# An antibody Fv against a DsbA family protein

The binder covers a patch of a DsbA family protein from Actinomycetes where helices meet loops. Small nonpolar side chains line the helical face, with polar and charged groups around it.

Target sequence: MQTSRSETAGKTQLTYVFDAYCGWCFGFGPALTEFVRQNADSIDLSVVSGGLFTGERVAPMSSAPYLKSANATIAAQTGAVFGDGYSQLVTDGRFVMDSTDAAIGLAALRAQDPTRALDIAEAMQIAFYRDGRSLSDPETYRSIADYPLFQPHRTAKNLECRLLLEKK

Starting Fv: VH: QVQLVQSGAELKKPGSSVKVSCKASGYTINIYAMNWVKQAPGQGLEWIGRILPILDLIHYNQDFKDKATLTVDKSTNTAYMELSSLRSEDTAVYYCARFGDSEEADWGQGTLVTVSS VL: DIQMTQSPSTLSASVGDRVTITCKASENIYKSLSWYQQKPGKAPKLLIYGASSLRTGVPSRFSGSGSGTDFTLTISSLQPDDFATYYCGQNTLRTVTFGQGTKVEVK

Computed backbone of the complex, before any changes:
């Protein structure tokens, strides 16, 4: 993929391949955010959607019966907190994860404030994995747009995860 | 190429209303928001609000929430701002603008609204 | 709401001078800061976006820097066409705020 180059010399181009329905992205998000903020003068970050649940993969959560155990593993390894709202979606099983809807929501908010794309991505994952809000519902995105984005000093101990980072 | 073309100047009496249009070309207002900005004579820029139709999202500057109403006609790709209960302090040039951190940010040419008795 | 404090309000300068205008945000806005030039009777014109990215067609004597709360517009060698009013503006998901403007005028 071709990334735009800044006219500022010496900046590293970094592409984060993100999907709002990726549990590991949720687990490592705070560490990535802190890393990017600490290196803001040397990194140009692009956030793109990975398309995890598209086409034939778009199905109810009940078609992924191991979600609870996968989420428990992520929580144990990253300290991520899967909230009660999300846990109710897993138990019910009828919610449909559609990465295309989430990509449209990300694109709409990112177009308003491109330099905060990572904060927007995190807010989307919190809305889903903590609160159980639909990323196919425009009201979820209106709520994200109405509140201040996250502050920069979230935990640094999750910085050890670098799985989805691309360095140019 | 983004281009924003606004309706012409308006001369209004106190207590009336005015509806300013902003026709966009080179992009679709739906996913990119349309902003409105007031510039009173000899003054700086004051943001009125923005409308983002794909999310049915409208934000207003608190100072304008009872003064301005923003709408979009998607079929004509045209944004509208209506100012109600006009007073002399509403005399200003009003701009529509697409913001964002990209080359495609642009401003309309401005619409002078004059309110005089 | 985020406040943008721009300084100076007025600046007298001569052709060839290095001009520096600063803008301070009341809270962290990362790099979500643009610089605009406005001449009398005209709409504002985008110069710099993303704090430091120069819009195509803007002369290279213009540069922007900063992140977080402190931002600077620099004109390395002022030209006659550069006498104008300059605004910084921030654009968050919820609000847009402008500095009060800096008028750059002939000394």
């Amino acid at each position: 993929m071709q990334t735009s180059r800044s006219e500022t010399a010496g900046k590293t181009q970094l592409t984060y391949v993100f999907d709002a329905y990726c549990g590991w992205c949720f687990g490592f998000g705070p560490a990535l955010t802190e890393f990017v903020r600490q290196n803001a003068d040397s990194i140009d970050l692009s956030v793109v959607s990975g398309g995890l649940f598209t086409g034939e993969r778009v199905a109810p959560m009940s078609s992924a019966p191991y979600l609870k155990s996968a989420n428990a593993t992520i929580a144990a390894q990253t300290g991520a907190v899967f909230g009660d709202g999300y846990s109710q979606l897993v138990t019910d099983g009828r919610f449909v994860m559609d990465s295309t809807d989430a990509a449209i929501g990300l694109a709409a908010l990112r177009a308003q404030d491109p330099t905060r794309a990572l904060d927007i991505a995190e807010a989307m994952q919190i809305a889903f994995y903590r609160d159980g809000r639909s990323l196919s519902d425009p009201e979820t995105y209106r709520s994200i747009a109405d509140y201040p984005l996250f502050q920069p000093h979230r935990t640094a101990k999750n910085l050890e995860c670098r799985l989805l980072l691309e360095k140019k | 190429q983004v281009q924003l073309v606004q309706s012409g100047a308006e001369l209004k009496k106190p207590g009336s209303s005015v509806k300013v249009s902003c026709k966009a070309s080179g992009y679709t207002i739906n996913i990119y928001a349309m902003n409105w900005v007031k510039q009173a004579p000899g003054q700086g820029l004051e943001w009125i609000g923005r409308i983002l139709p794909i999310l049915d999202l409208i934000h207003y500057n608190q100072d304008f929430k009872d003064k301005a109403t923003l709408t979009v006609d998607k079929s004509t790709n045209t944004a509208y701002m209506e100012l109600s209960s006009l007073r002399s302090e509403d005399t200003a040039v009003y701009y529509c603008a697409r913001f964002g951190d990209s080359e495609e940010a642009d401003w309309g040419q401005g619409t002078l609204v004059t309110v005089s008795s | 709401d985020i406040q943008m404090t721009q300084s100076p309000s007025t600046l007298s300068a001569s052709v060839g001078d290095r001009v520096t205008i600063t803008c301070k945000a009341s809270e962290n806005i990362y790099k979500s800061l643009s610089w605009y030039q406005q001449k009398p009777g005209k709409a504002p014109k985008l110069l710099i976006y993303g704090a430091s990215s120069l819009r195509t067609g803007v002369p290279s004597r213009f540069s922007g820097s900063g992140s977080g709360t402190d931002f600077t517009l620099t004109i390395s060698s002022l030209q006659p066409d550069d006498f104008a009013t300059y605004y910084c503006g921030q654009n968050t998901l919820r609000t847009v705020t402008f500095g009060q403007g800096t008028k750059v005028e002939v000394k």

Binder residues carry HC (heavy chain) or LC (light chain), and unprefixed residues belong to the target. Numbering is sequential along each chain, with no antibody scheme. Every structure and outcome here is a model prediction, untested by experiment.

## The D113–R116 loop and the neighbouring helix

Round 1 makes the swap LC S32E, and the variant ranks lower than the starting design. This CDR-L1 serine hydrogen-bonds to D113 and T115, whereas the glutamate variant cannot be placed reliably. A longer, negative side chain probably suits a spot beside D113 poorly.

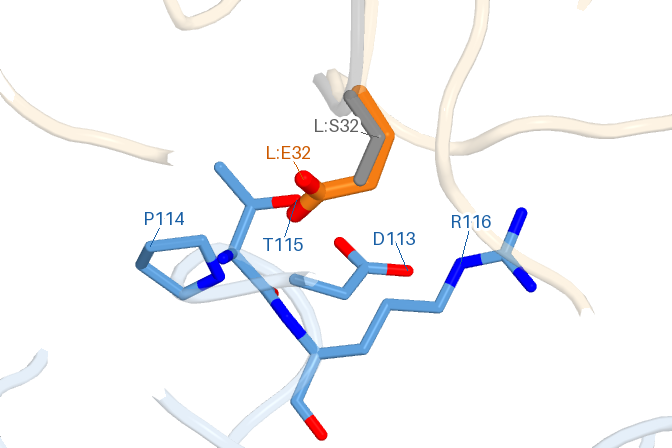
LC S32E laid onto the earlier pose near D113 and T115, with the old side chain gray, the new one orange and target residues blue. Throughout, dashed lines are the polar contacts of just the one model drawn; a bond that most other predictions lack is treated as absent in the text.

Round 2 combines HC I31T with LC I29T and scores below the starting design. HC I31 in CDR-H1 rests against A107 and A108, while LC I29 has no lasting target contact. The new binding geometry is uncertain. Threonine offers the alanines less nonpolar surface, but either swap could be responsible.

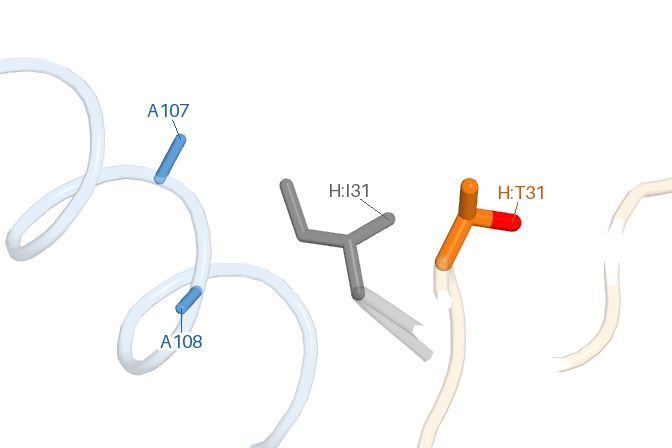
HC I31T superimposed on the earlier pose beside A107 and A108.

With HC L57K and HC D101E in round 3, the modelled interface deteriorates. HC L57 in CDR-H2 lies against R142, and HC D101 in CDR-H3 against P114 and T115. No dependable pose emerges for the variant. Lysine may be repelled by R142, or glutamate may be too long for its site.

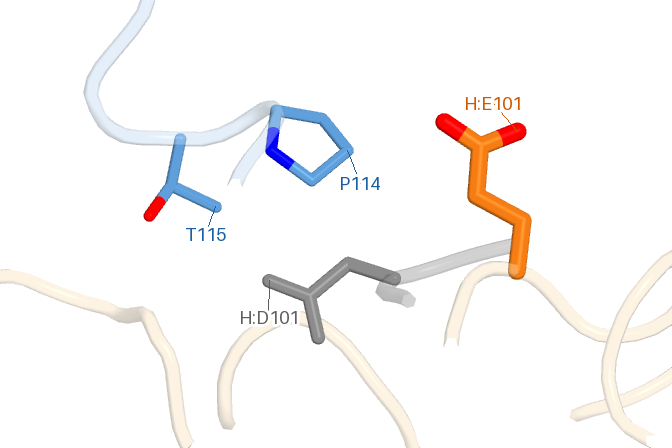
HC D101E laid onto the earlier pose next to P114 and T115.

## The P138–D146 stretch and the light-chain edge

Round 4 tries HC D56S, which is expected to enhance affinity and becomes the current lead. The CDR-H2 aspartate only grazes R142, while serine settles against P138. HC L55 gains contact with G105 and HC L57 with Y141, although the HC L55 backbone loses its hydrogen bond to R142 and HC H59 leaves A145. Shedding a charge that has no firm partner may let the loop sit better.

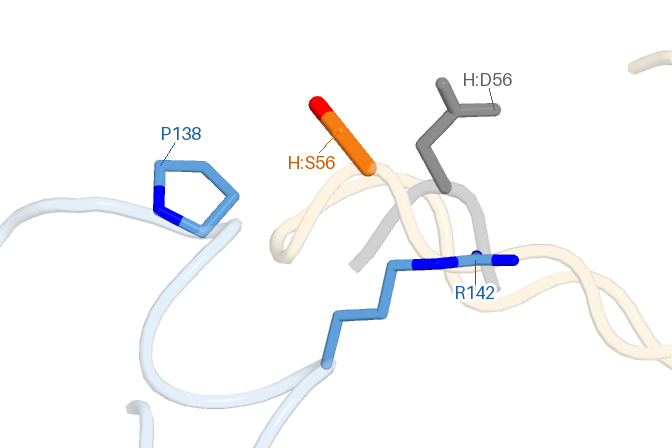
HC D56S with P138 and R142.

Round 5 pairs LC Y30F with LC T92S, and the design ranks lower than the current lead. Beforehand, LC Y30 leans on R116 and LC T92 in CDR-L3 just brushes D113. The variant's placement is unresolved, and these contacts do not explain the decline from two conservative swaps.

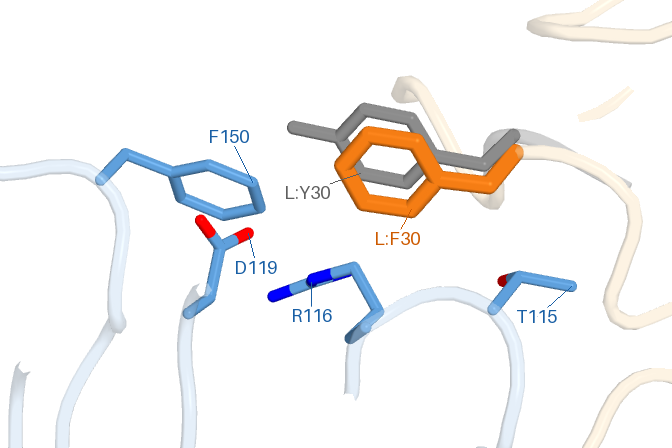
LC Y30F overlaid on the earlier pose near R116 and F150.

HC H59K, in round 6, leaves the ranking essentially unchanged and is not kept. The CDR-H2 histidine's hydrogen bond to D146 becomes a lysine salt bridge. LC L93 also gains contact with D113, and LC R94 forms a backbone-to-backbone hydrogen bond with A145. The charge pair may simply replace an adequate interaction, since charged groups pay a price to leave water.

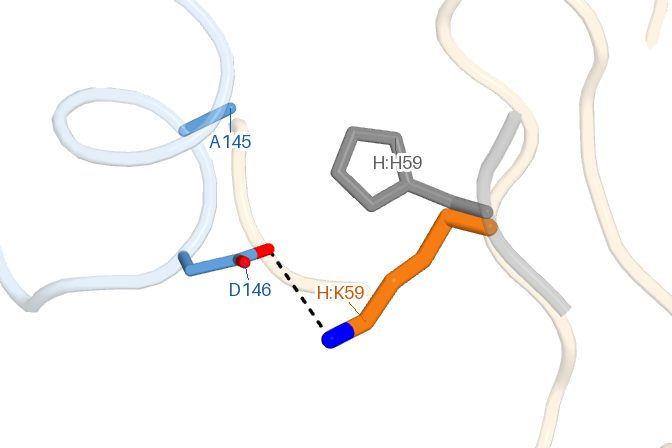
HC H59K beside A145 and D146.

Round 7 introduces HC S56Y and LC T95S, and the modelled interface improves. Tyrosine keeps the contact with P138, and its backbone hydrogen-bonds to R142. The HC I31 backbone now bonds to Q112, which HC L52 also touches, while HC L55 loses G105. LC position 95 makes no stable contact with either side chain. An aromatic ring against proline is a plausible source of the gain, but the swaps are not separated. Both pass into the current lead.

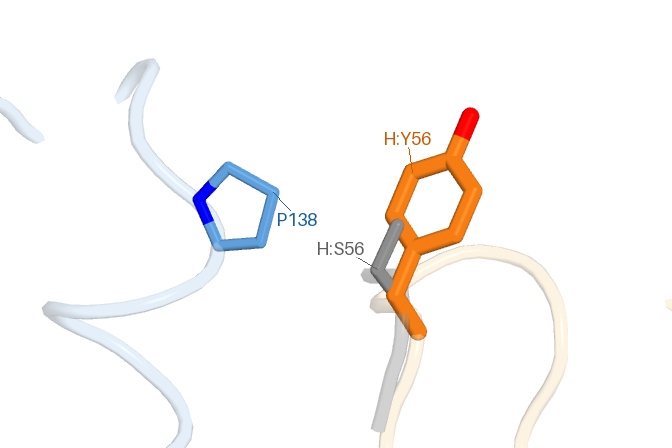
HC S56Y next to P138.

## The helical face around A108

Round 8 brings HC L55V and HC Y56E, and the variant scores far below the current lead. HC L55 had nestled against A108, L109 and Y141, with HC Y56 against P138. The model no longer settles on a binding arrangement. Valine may be too short to span the helices, while glutamate removes a ring and restores the charge dropped in round 4.

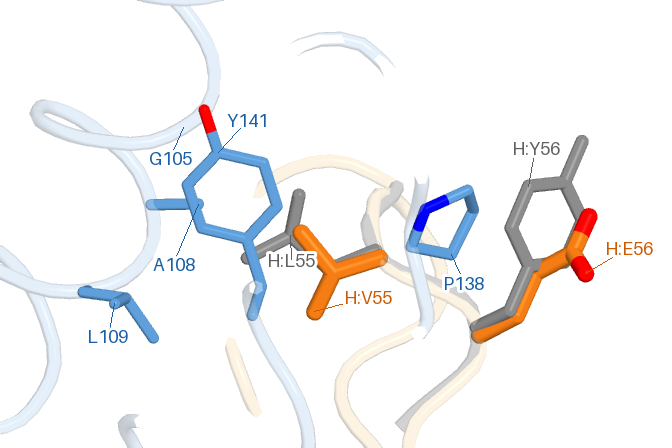
HC L55V and HC Y56E laid onto the earlier pose near A108, L109, P138 and Y141.

Round 9 tests HC I31Y, which is expected to give a weaker binder. Isoleucine covers A107 and A108 and bonds to Q112 through its backbone. Tyrosine only skims A108, and HC L52 loses Q112. The ring seems to fit this shallow surface less well than a compact aliphatic group.

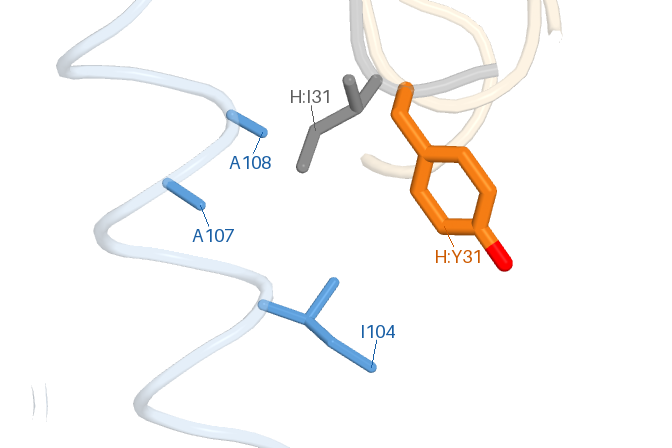
HC I31Y beside I104, A107 and A108.

In round 10, HC L55N with HC L57V ranks much lower. The leucines had covered A108, L109, Y141 and R142, and without them the pose is uncertain. Asparagine puts a polar amide at a largely nonpolar site, and valine shortens the reach toward R142. Both could contribute.

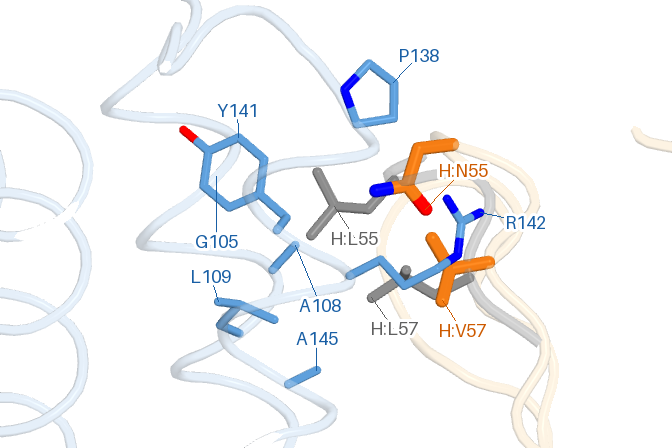
HC L55N and HC L57V superimposed on the earlier pose near A108, L109, Y141 and R142.

## R116 and the surface between the helices

Round 11 applies LC Y30F and LC T92S again, now to the lead from round 7, and the design scores about level with it. Phenylalanine keeps the contact with R116, serine brushes D113 as threonine did, and HC L55 regains G105. The pair is not adopted. Its different outcome in round 5 suggests that the effect depends on the rest of the binder.

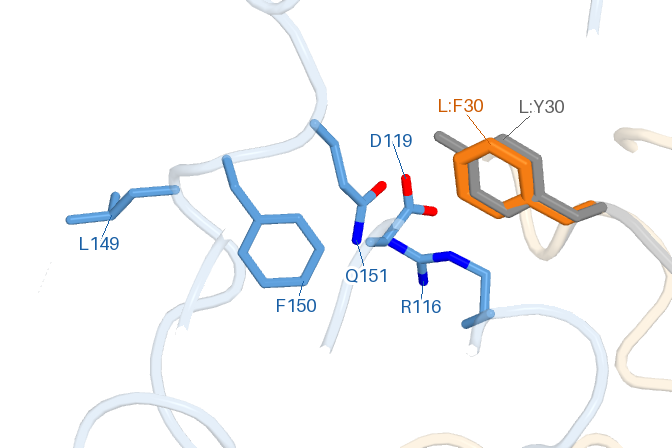
LC Y30F near R116, L149 and F150.

Round 12 joins HC I31Y to LC Y30F, a combination expected to reduce affinity. Either ring at LC position 30 rests on R116, but HC Y31 again gives up the isoleucine's contacts for a glancing touch on A108. Given round 9, the HC swap is the likelier cause.

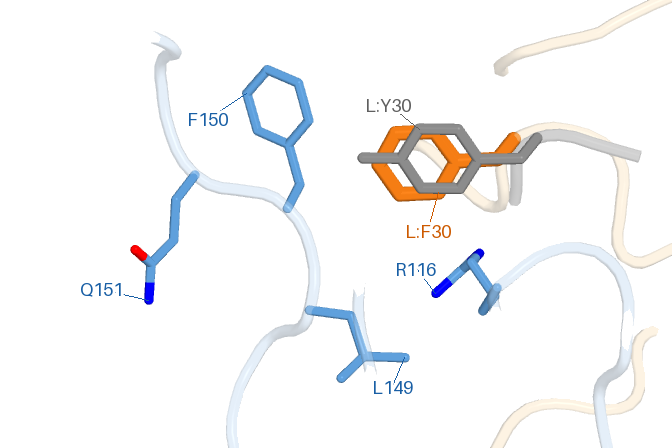
LC Y30F with R116, F150 and Q151.

Round 13 makes the swap HC L55Y, which ranks higher and becomes the current lead. Leucine had touched A108, L109 and Y141. Tyrosine instead lies against G105, P138 and Y141, and its backbone hydrogen-bonds to R142. The gain comes despite HC I31 losing its bond to Q112 and HC L52 losing A108 and Q112. Glycine has no side chain, so G105 plausibly leaves room for a broad ring bridging the helices.

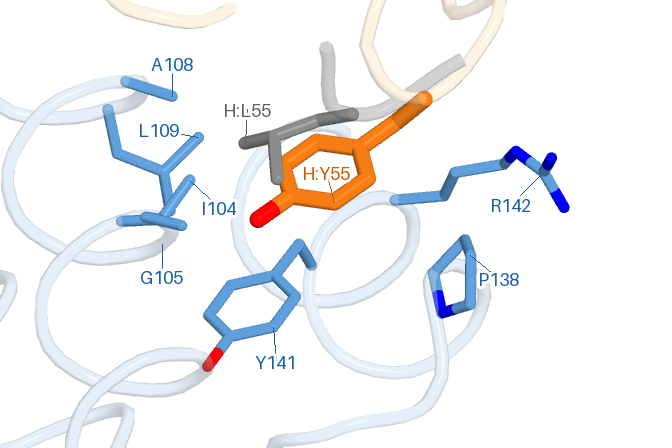
HC L55Y among G105, A108, P138, Y141 and R142.

LC Y30F alone, in round 14, makes no appreciable difference to predicted affinity, so the tyrosine stays. Both rings lean on R116, which suggests that the hydroxyl adds little in this design.

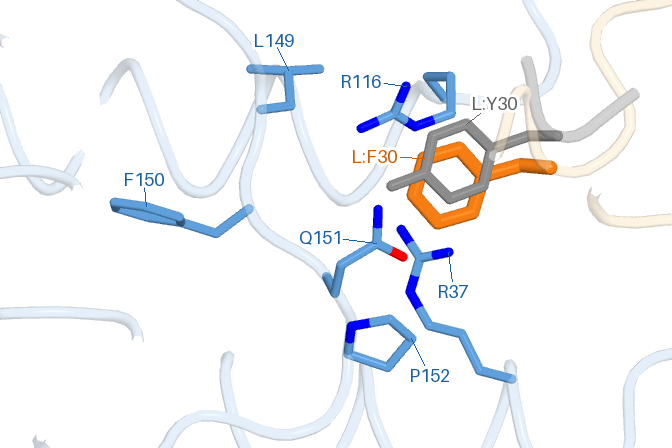
LC Y30F near R37, R116 and F150.

## The interface as a whole

The best design is the lead from round 13, carrying HC L55Y, HC D56Y and LC T95S. It ranks far above the start, with moderate confidence in its modelled interface.

Final Fv: VH: QVQLVQSGAELKKPGSSVKVSCKASGYTINIYAMNWVKQAPGQGLEWIGRILPIYYLIHYNQDFKDKATLTVDKSTNTAYMELSSLRSEDTAVYYCARFGDSEEADWGQGTLVTVSS VL: DIQMTQSPSTLSASVGDRVTITCKASENIYKSLSWYQQKPGKAPKLLIYGASSLRTGVPSRFSGSGSGTDFTLTISSLQPDDFATYYCGQNTLRSVTFGQGTKVEVK

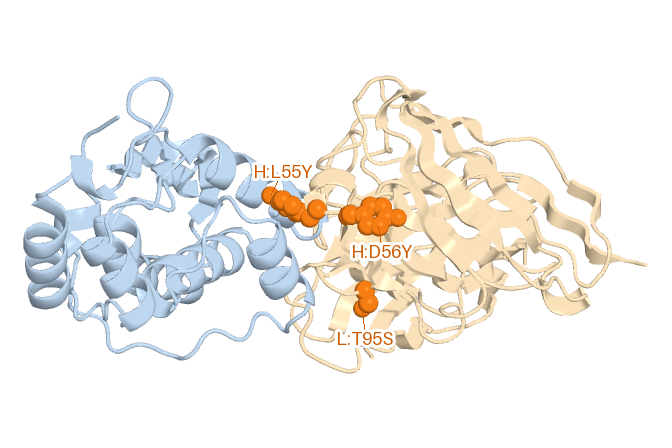
The final complex, with the target pale blue, the binder pale orange and side chains that differ from the start as orange spheres.

On the helices, the predictions favor tyrosine at HC 55, compact nonpolar isoleucine at HC 31 and leucine at HC 57. At HC 56 they favor an uncharged residue, although HC Y56 is not among the final model's main contacts. Near the loop they favor small, hydrogen-bonding LC S32 and an aromatic ring at LC 30. Histidine and lysine at HC 59 serve D146 about equally.

Other contacts are never varied alone, so their preferences remain open. LC L93 sits among L109, Q112, D113, I120, A145 and L149, and LC R94 engages D146. HC Y32 covers A111, HC D101 meets P114, and LC K31 meets T115.

The predictions argue against glutamate at LC 32, tyrosine at HC 31 and an acid at HC 56. Less certainly, because the evidence comes from paired swaps, they also disfavor valine or asparagine at HC 55 and lysine or valine at HC 57.